Researcher: The target is a DUF4440 domain-containing protein from Actinomycetes: MTEQSPFTTTPFTPTPEETRTLLDWFDRYDEYARRNDTGAMADVARFPLTVTTNDSRGECVTQEWDRDTFVQSMSMNGSTAKIDNERRPFFLDSDLAVVITDSTVTGEDGTHHMRYADVMAKVGGEWRFTHMIQAGWGDMLLQYQAA

The starting design is a 76-residue minibinder: MSKEKREAIRKEVDELFSEAIKLSKEAGNLEFTIFFRDKQKYVKQMPDEQFDENADLILMMAKIFVATAEILLANA

Modelled complex:
């Protein structure tokens, strides 16, 4: 086991097993989300959780959420639509990854697409969300602040 | 929560969702229109026990959806 360093002799490349483990982790997270189990979803985040989005004016909004804020925000995350997630992880090292999700949401009234990113880190040996990057939610997020 | 109070809150929430849907359609924003319709349907299908536990939050969210749709329309 080598000492951790930001400098390496070759670019980091995850093993197929490391990649599969993180993708399987996300499959379990998606099950929590599907049944709107916001407690289970919160248990796999590190708090304070950083959340970044932008609004229709192009302004960047960054917040830090505690667990209660996360649970409240996710309580309406349930959906009647079919959600198909395609995830592409980009490991910085074995313990830190950026995961891009392309989500296709198909309901009775149509189909729409979302793209977002999550920063994932091992905390105590377990993957956790540390930063969620969600495009296009800033107008709604500002209304939470006004509430 | 009494049945009568729940029905009144459910009606108010549904009307707010309908308003958000109407405004987002007027703004020409298909994605938020679909999102608001999905949330309206989800809340309509929500069991009463779950609704009672979350009623204050659901009502606040419905008001936020209308305010968001108003912004979408103003910027259309």
């Amino acid at each position: 086991m080598t000492e951790q360093s930001p400098f390496t002799t070759t670019p980091f490349t995850p093993t197929p097993e490391e990649t599969r483990t993180l993708l399987d982790w996300f499959d379990r997270y998606d099950e929590y989300a599907r049944r709107n189990d916001t407690g289970a979803m919160a248990d796999v985040a590190r708090f304070p959780l950083t959340v970044t989005t932008n609004d229709s004016r192009g302004e960047c909004v960054t917040q830090e959420w505690d667990r209660d804020t996360f649970v409240q925000s996710m309580s309406m995350n349930g959906s009647t639509a079919k959600i198909d997630n395609e995830r592409r992880p980009f490991f910085l090292d074995s313990d830190l990854a950026v995961v891009i999700t392309d989500s296709t949401v198909t309901g009775e009234d149509g189909t729409h697409h979302m793209r977002y990113a999550d920063v994932m880190a091992k905390v105590g040996g377990e993957w956790r969300f540390t930063h969620m990057i969600q495009a296009g939610w800033g107008d709604m997020l500002l209304q939470y602040q006004a509430a | 929560m009494s049945k009568e109070k729940r029905e009144a809150i459910r009606k108010e929430v549904d009307e707010l969702f309908s308003e958000a849907i109407k405004l987002s359609k007027e703004a020409g924003n298909l994605e938020f229109t679909i999102f608001f319709r999905d949330k309206q349907k989800y809340v309509k299908q929500m069991p009463d026990e779950q609704f009672d536990e979350n009623a204050d939050l659901i009502l606040m969210m419905a008001k936020i959806f209308v305010a968001t749709a108003e912004i979408l329309l103003a910027n259309a």

How does it sit?

Modeller: Its second helix lies against target His112, Trp137, Met140 and the loop from Met76 to Ala81. Its third covers the target helix bearing Met140, Gln143 and Tyr144. Every structure and binding outcome here is computed rather than measured.

Researcher: Each round swaps binder residues in the best design so far. What about Phe17Met with Arg37Glu? Phe17 grazes target Met76, and Arg37 rests on target Asp109.

Modeller: Predicted binding is weaker, with no reliable pose. Glutamate may be repelled by Asp109, though neither swap is isolated.

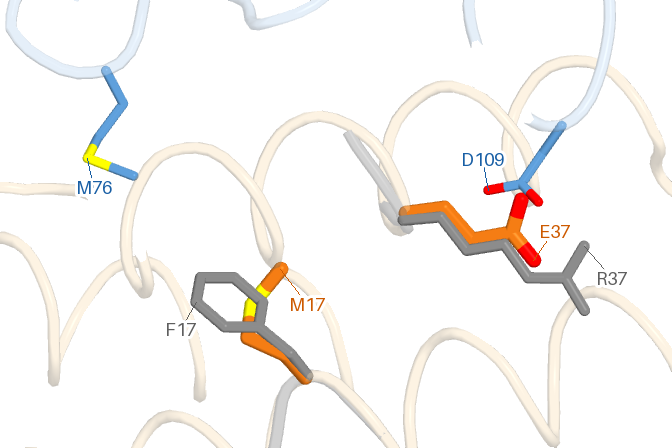
Arg37Glu and Phe17Met on the earlier pose by target Asp109 and Met76, with old side chains gray, new ones orange and target residues blue. In every panel, a dashed line is a polar contact in that particular model; the discussion ignores those that don't recur across predictions.

Researcher: And Asp38Leu with Met61Phe? Asp38 hydrogen-bonds to target Ser79, Thr80 and Ala81; Met61 contacts target Met76 and Tyr144.

Modeller: The pair comes out ahead in the prediction and carries forward. Leu38 trades the hydrogen bonds for contact with Ala81. Phe61 retains both partners, and its ring may fill that hydrophobic space better.

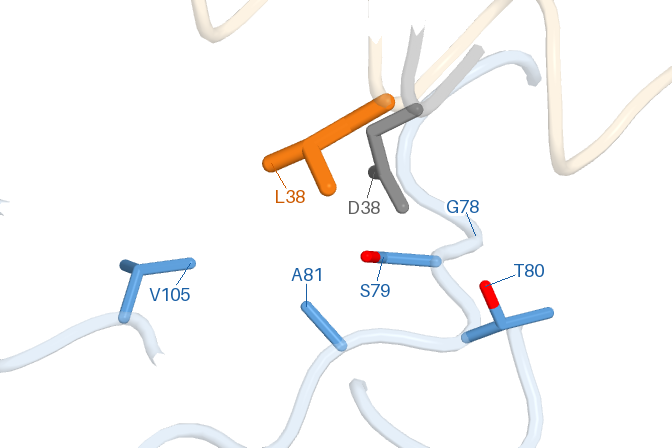
Asp38Leu beside target Ser79, Thr80 and Ala81.

Researcher: Phe35Asp with Ile64Glu? Phe35 lies against target Trp137 and Met140, Ile64 against target Gln143, Tyr144 and Ala147.

Modeller: Predicted binding is far weaker, and the binder's placement is uncertain. Burying two acids against largely nonpolar surfaces is probably costly.

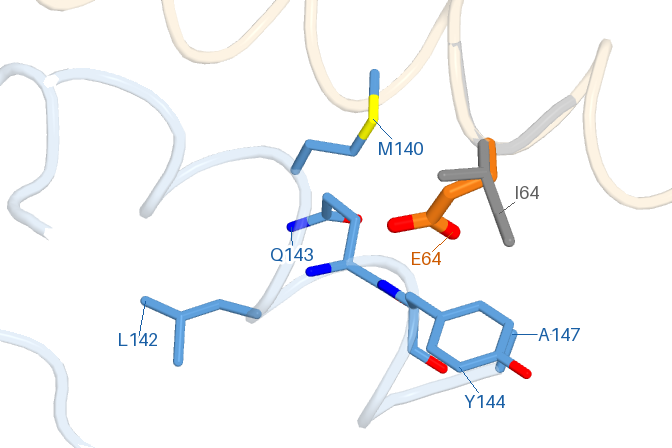
Ile64Glu on the earlier pose, near target Gln143 and Tyr144.

Researcher: How about Phe35Gln, Arg37His and Phe61Tyr? The rings cover target Trp137, Met140, Met76 and Tyr144, while Arg37 now only brushes target Asp109.

Modeller: That falls far behind in the prediction, without a dependable pose. Added polarity at two hydrophobic sites is a plausible cause.

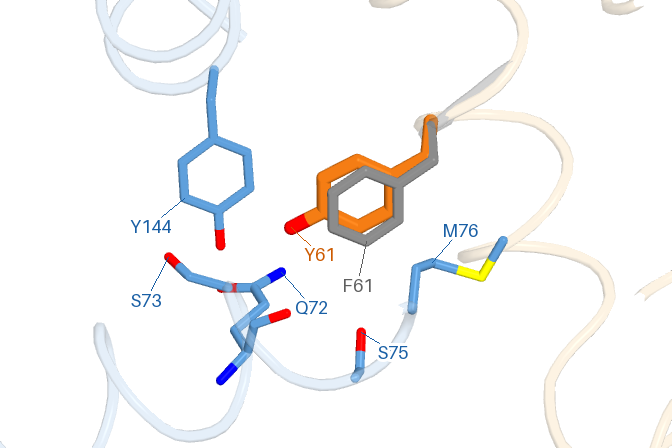
Phe61Tyr on the earlier pose, near target Met76 and Tyr144.

Researcher: Lys39Thr, Tyr42Gln and Phe61Thr? Lys39 hydrogen-bonds to the target backbone from Met76 to Gly78, Tyr42 meets target Gly78 and Ser79, and Phe61 meets target Met76 and Tyr144.

Modeller: Predicted binding is much weaker, and no clear pose emerges. The smaller side chains probably cannot reach that loop as well.

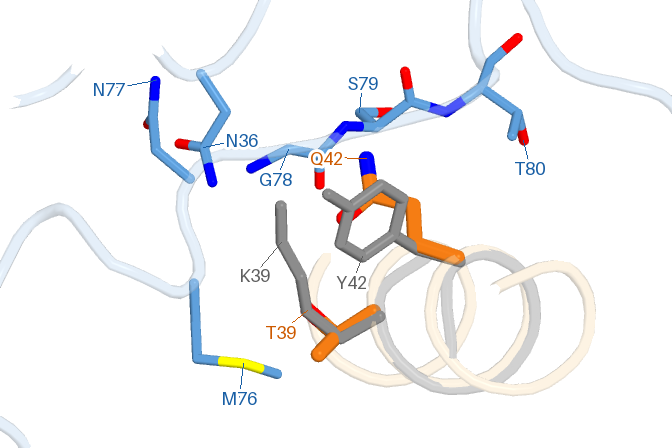
Tyr42Gln and Lys39Thr on the earlier pose, along target Met76 to Ser79.

Researcher: What does Glu31Met do? Glu31 hydrogen-bonds to target Gln134 and Trp137.

Modeller: It makes predicted binding stronger and is kept. Met31 nestles against target His112, Gly136 and Trp137. A flexible, nonpolar chain seems to suit those rings better than a charge.

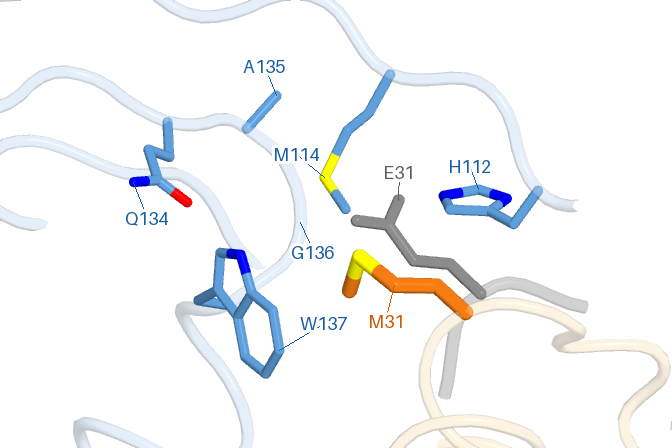
Glu31Met among target His112, Gln134 and Trp137.

Researcher: Then Met31Lys with Met60Lys? Met31 has those three partners, and Met60 touches target Tyr144 and Ala147.

Modeller: The variant comes out behind in the prediction. Lys31 retains Trp137 and hydrogen-bonds to the target's Ala135 backbone, but Lys60 only skims its neighbours. Lost nonpolar packing may outweigh the new bond.

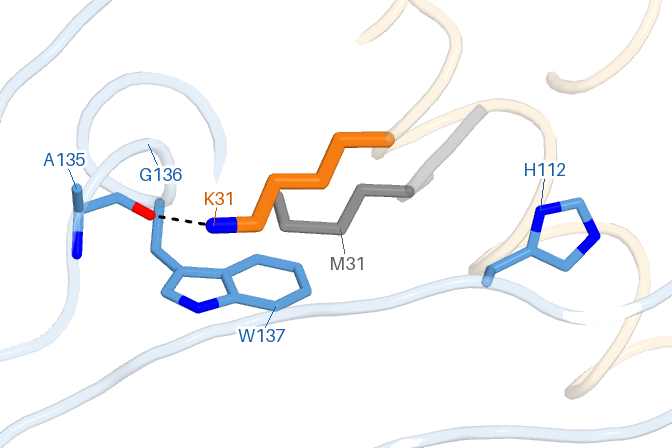
Met31Lys near target Ala135 and Trp137.

Researcher: Phe32Val alone? Phe32 sits on target Trp137 and Met140.

Modeller: Predicted binding is weaker. Valine holds on to Trp137 but loses Met140, apparently being too short to span both.

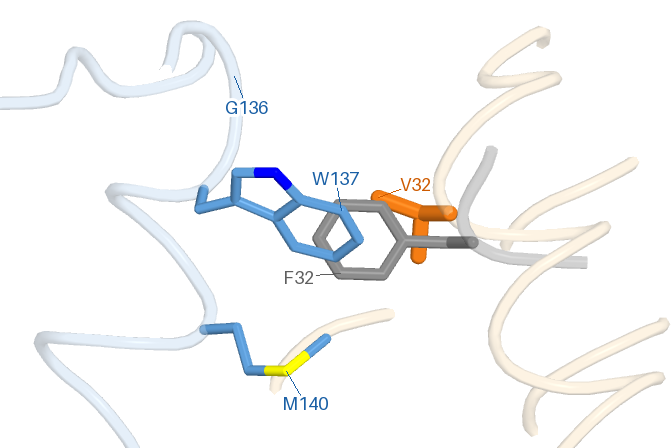
Phe32Val beside target Trp137 and Met140.

Researcher: Leu30Glu with Leu72Thr? Leu30 contacts target Asp109 and His112, and Leu72 contacts target Asp139.

Modeller: The prediction is about level, so neither is kept. Glu30 merely grazes His112, while Thr72 hydrogen-bonds to Asp139, perhaps offsetting the lost packing.

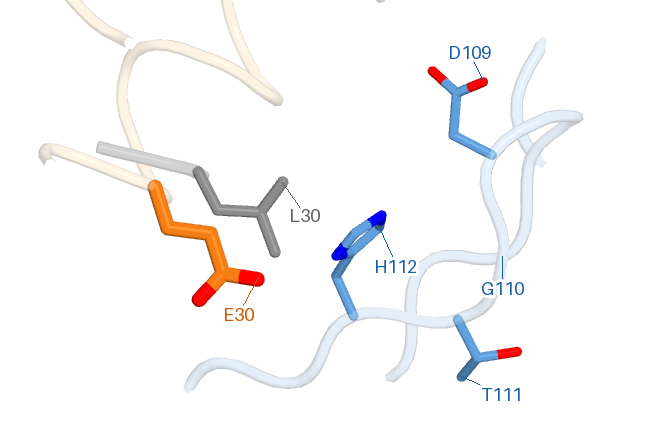
Leu30Glu near target Asp109 and His112.

Researcher: What of Ile34Thr with Phe35Arg? Ile34 leans on target His112, Phe35 on target Trp137 and Met140.

Modeller: They come out far behind in the prediction. Thr34 leaves His112 and just brushes target Val105; Arg35 retains only Trp137. Both plausibly give up useful hydrophobic contact.

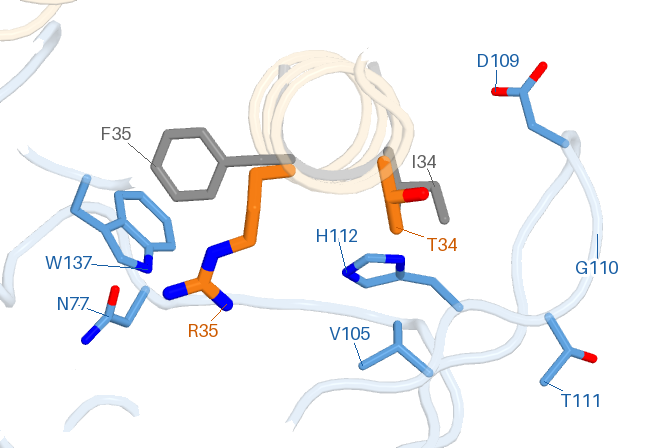
Phe35Arg and Ile34Thr near target Val105, His112 and Trp137.

Researcher: And Tyr42Met? Tyr42 hydrogen-bonds to target Asn36 and touches target Met76 and Gly78.

Modeller: Predicted binding is essentially unchanged, and tyrosine stays. Met42 makes only glancing contact with Gly78, suggesting the tyrosine's contacts add little.

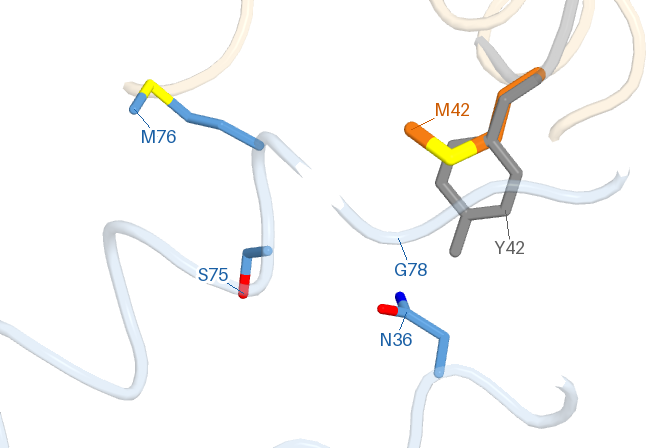
Tyr42Met near target Asn36, Met76 and Gly78.

Researcher: Phe32Ile, Phe35Ile and Ile64Ala together? Both rings cover target Trp137 and Met140; Ile64 spans target Gln143, Tyr144 and Ala147.

Modeller: Predicted binding is far weaker. Ile32 hardly reaches the target, Ile35 keeps only Trp137, and Ala64 only Gln143. Hydrophobicity seems insufficient without the size and shape to match.

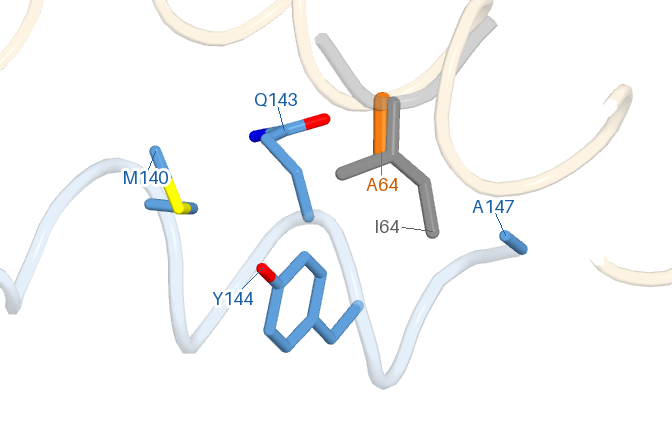
Ile64Ala facing target Gln143, Tyr144 and Ala147.

Researcher: What about Leu30Ala, where leucine rests on target Asp109 and His112?

Modeller: It lands far behind in the prediction, with no trustworthy pose to explain why. Since glutamate is tolerated alongside Leu72Thr, length may matter more here than hydrophobicity.

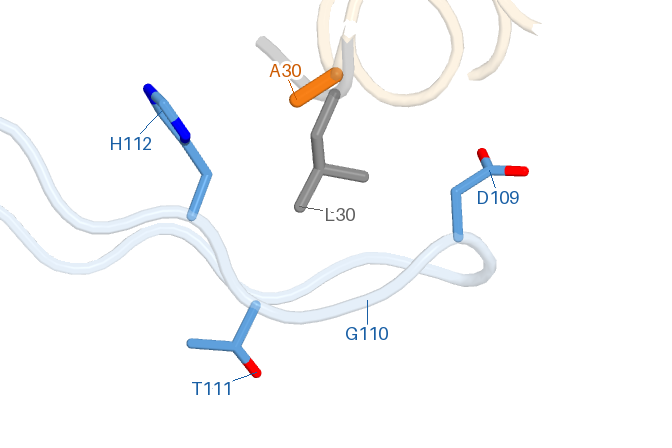
Leu30Ala on the earlier pose, near target Asp109 and His112.

Researcher: Phe61Tyr, Ile64Ser and Leu72Ser? On the target, Phe61 meets Met76 and Tyr144, Ile64 meets Gln143, Tyr144 and Ala147, and Leu72 meets Asp139.

Modeller: This round gives much weaker predicted binding. Tyr61 keeps its partners and adds hydrogen bonds to target Gln72, but both serines scarcely make contact. Lost packing along the third helix probably dominates.

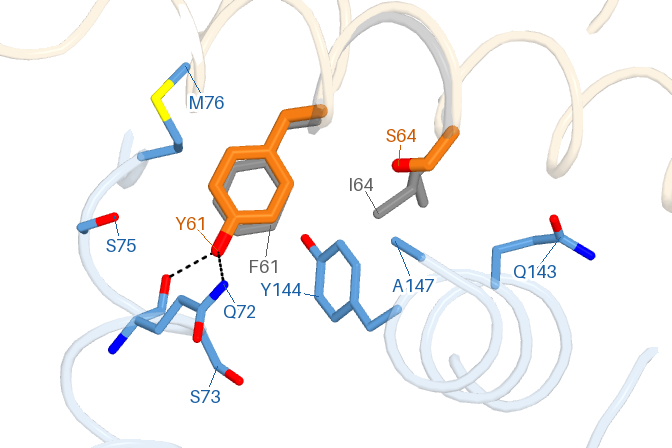
Phe61Tyr and Ile64Ser near target Gln72, Met76 and Tyr144.

Researcher: Met31Glu with Phe32Ile? Met31 touches target His112, Gly136 and Trp137; Phe32 bridges target Trp137 and Met140.

Modeller: The prediction puts them far behind. Glu31 hydrogen-bonds to target Gln134 and contacts target Met114 and Trp137, while Ile32 keeps only Trp137. Giving up His112 and Met140 likely hurts, consistent with the earlier single swaps.

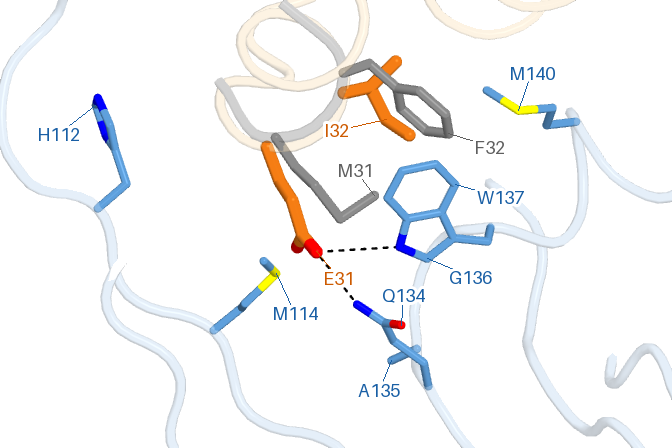
Met31Glu and Phe32Ile near target Gln134, Trp137 and Met140.

Researcher: And Phe32Asn with Lys41Asn? Phe32 forms that same bridge, while Lys41 just grazes target Thr80.

Modeller: Predicted binding is weaker. Asn41 still grazes Thr80, but Asn32 only skims the ring's former partners, making it the likelier cause.

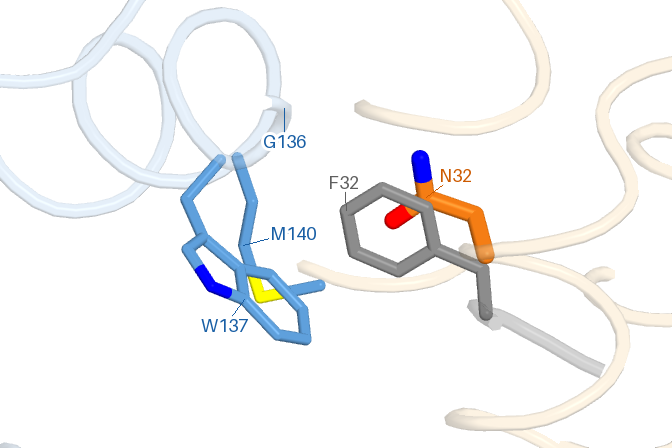
Phe32Asn beside target Gly136, Trp137 and Met140.

Researcher: Thr68Tyr? Thr68 sits against target Asp139 and Met140.

Modeller: It comes out far behind in the prediction, and the pose is unresolved. The bulky ring probably lacks room where threonine fits.

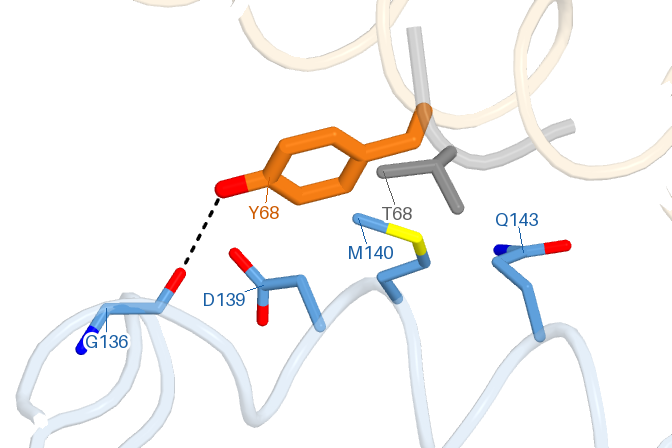
Thr68Tyr on the earlier pose, by target Asp139 and Met140.

Researcher: How about Phe35Leu with Asn75Thr? Phe35 covers target Trp137 and Met140, and Asn75 hydrogen-bonds to target Ser56.

Modeller: Predicted binding is far weaker. Thr75 preserves the hydrogen bond, whereas Leu35 loses Met140, which suggests the missing ring is responsible.

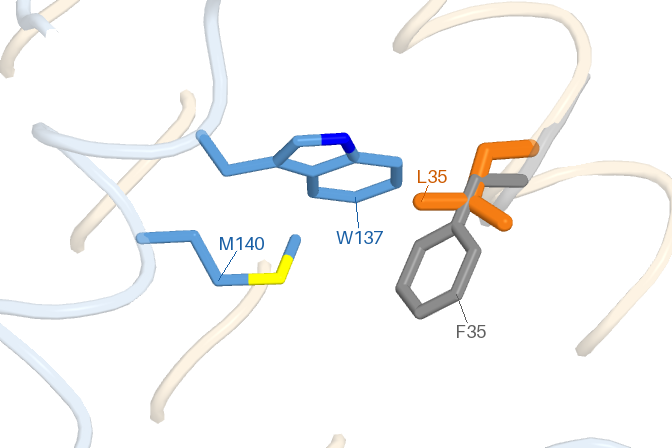
Phe35Leu beside target Trp137 and Met140.

Researcher: Leu38Asp, Ala67Gly and Ile71Val? On the target, Leu38 touches Ala81, Ala67 touches Gln143, and Ile71 touches Asp139 and Gln143.

Modeller: The trio comes out ahead in the prediction and is kept. Asp38 regains hydrogen bonds to target Ser79, Thr80 and Ala81, while Gly67 and Val71 largely give up Gln143. Aspartate probably suits the loop's hydroxyls and backbone amides. That would make Phe61 the source of the earlier paired gain, though neither is isolated.

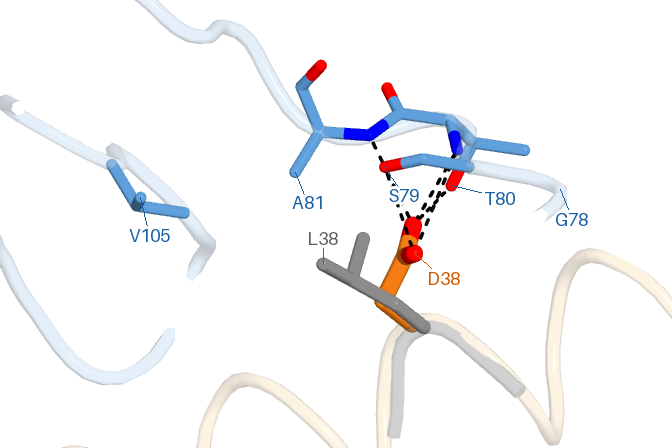
Leu38Asp beside target Ser79, Thr80 and Ala81.

Researcher: Which design ranks highest overall?

Modeller: That one, with far stronger predicted binding than the start. It carries Glu31Met, Met61Phe, Ala67Gly and Ile71Val: MSKEKREAIRKEVDELFSEAIKLSKEAGNLMFTIFFRDKQKYVKQMPDEQFDENADLILMFAKIFVGTAEVLLANA

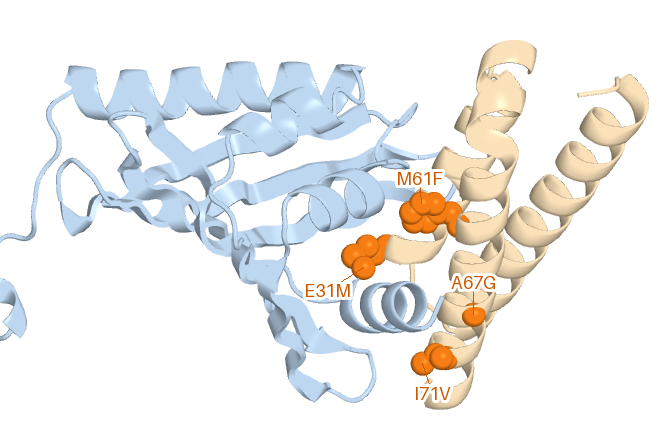
The final complex, target pale blue and binder pale orange, with side chains that differ from the start as orange spheres.

Researcher: So what does this target want from a binder?

Modeller: The predictions favor a hydrophobic centre: binder Phe32 and Phe35 across target Trp137 and Met140, and binder Met31 between target His112 and Trp137. On the third helix, they favor binder Met60, Phe61 and Ile64 around target Tyr144, and a compact residue like Thr68.

At the binder's edges, they lean toward a side chain longer than alanine at 30, arginine at 37 by target Glu108 and Asp109, and Asp38 and Lys39 for hydrogen bonds to the target loop. Much of that rests on combined swaps. Binder position 42 tolerates methionine.

They argue against shrinking the central rings, placing charges on the hydrophobic patch, crowding binder position 68, or trading central packing for an extra hydrogen bond.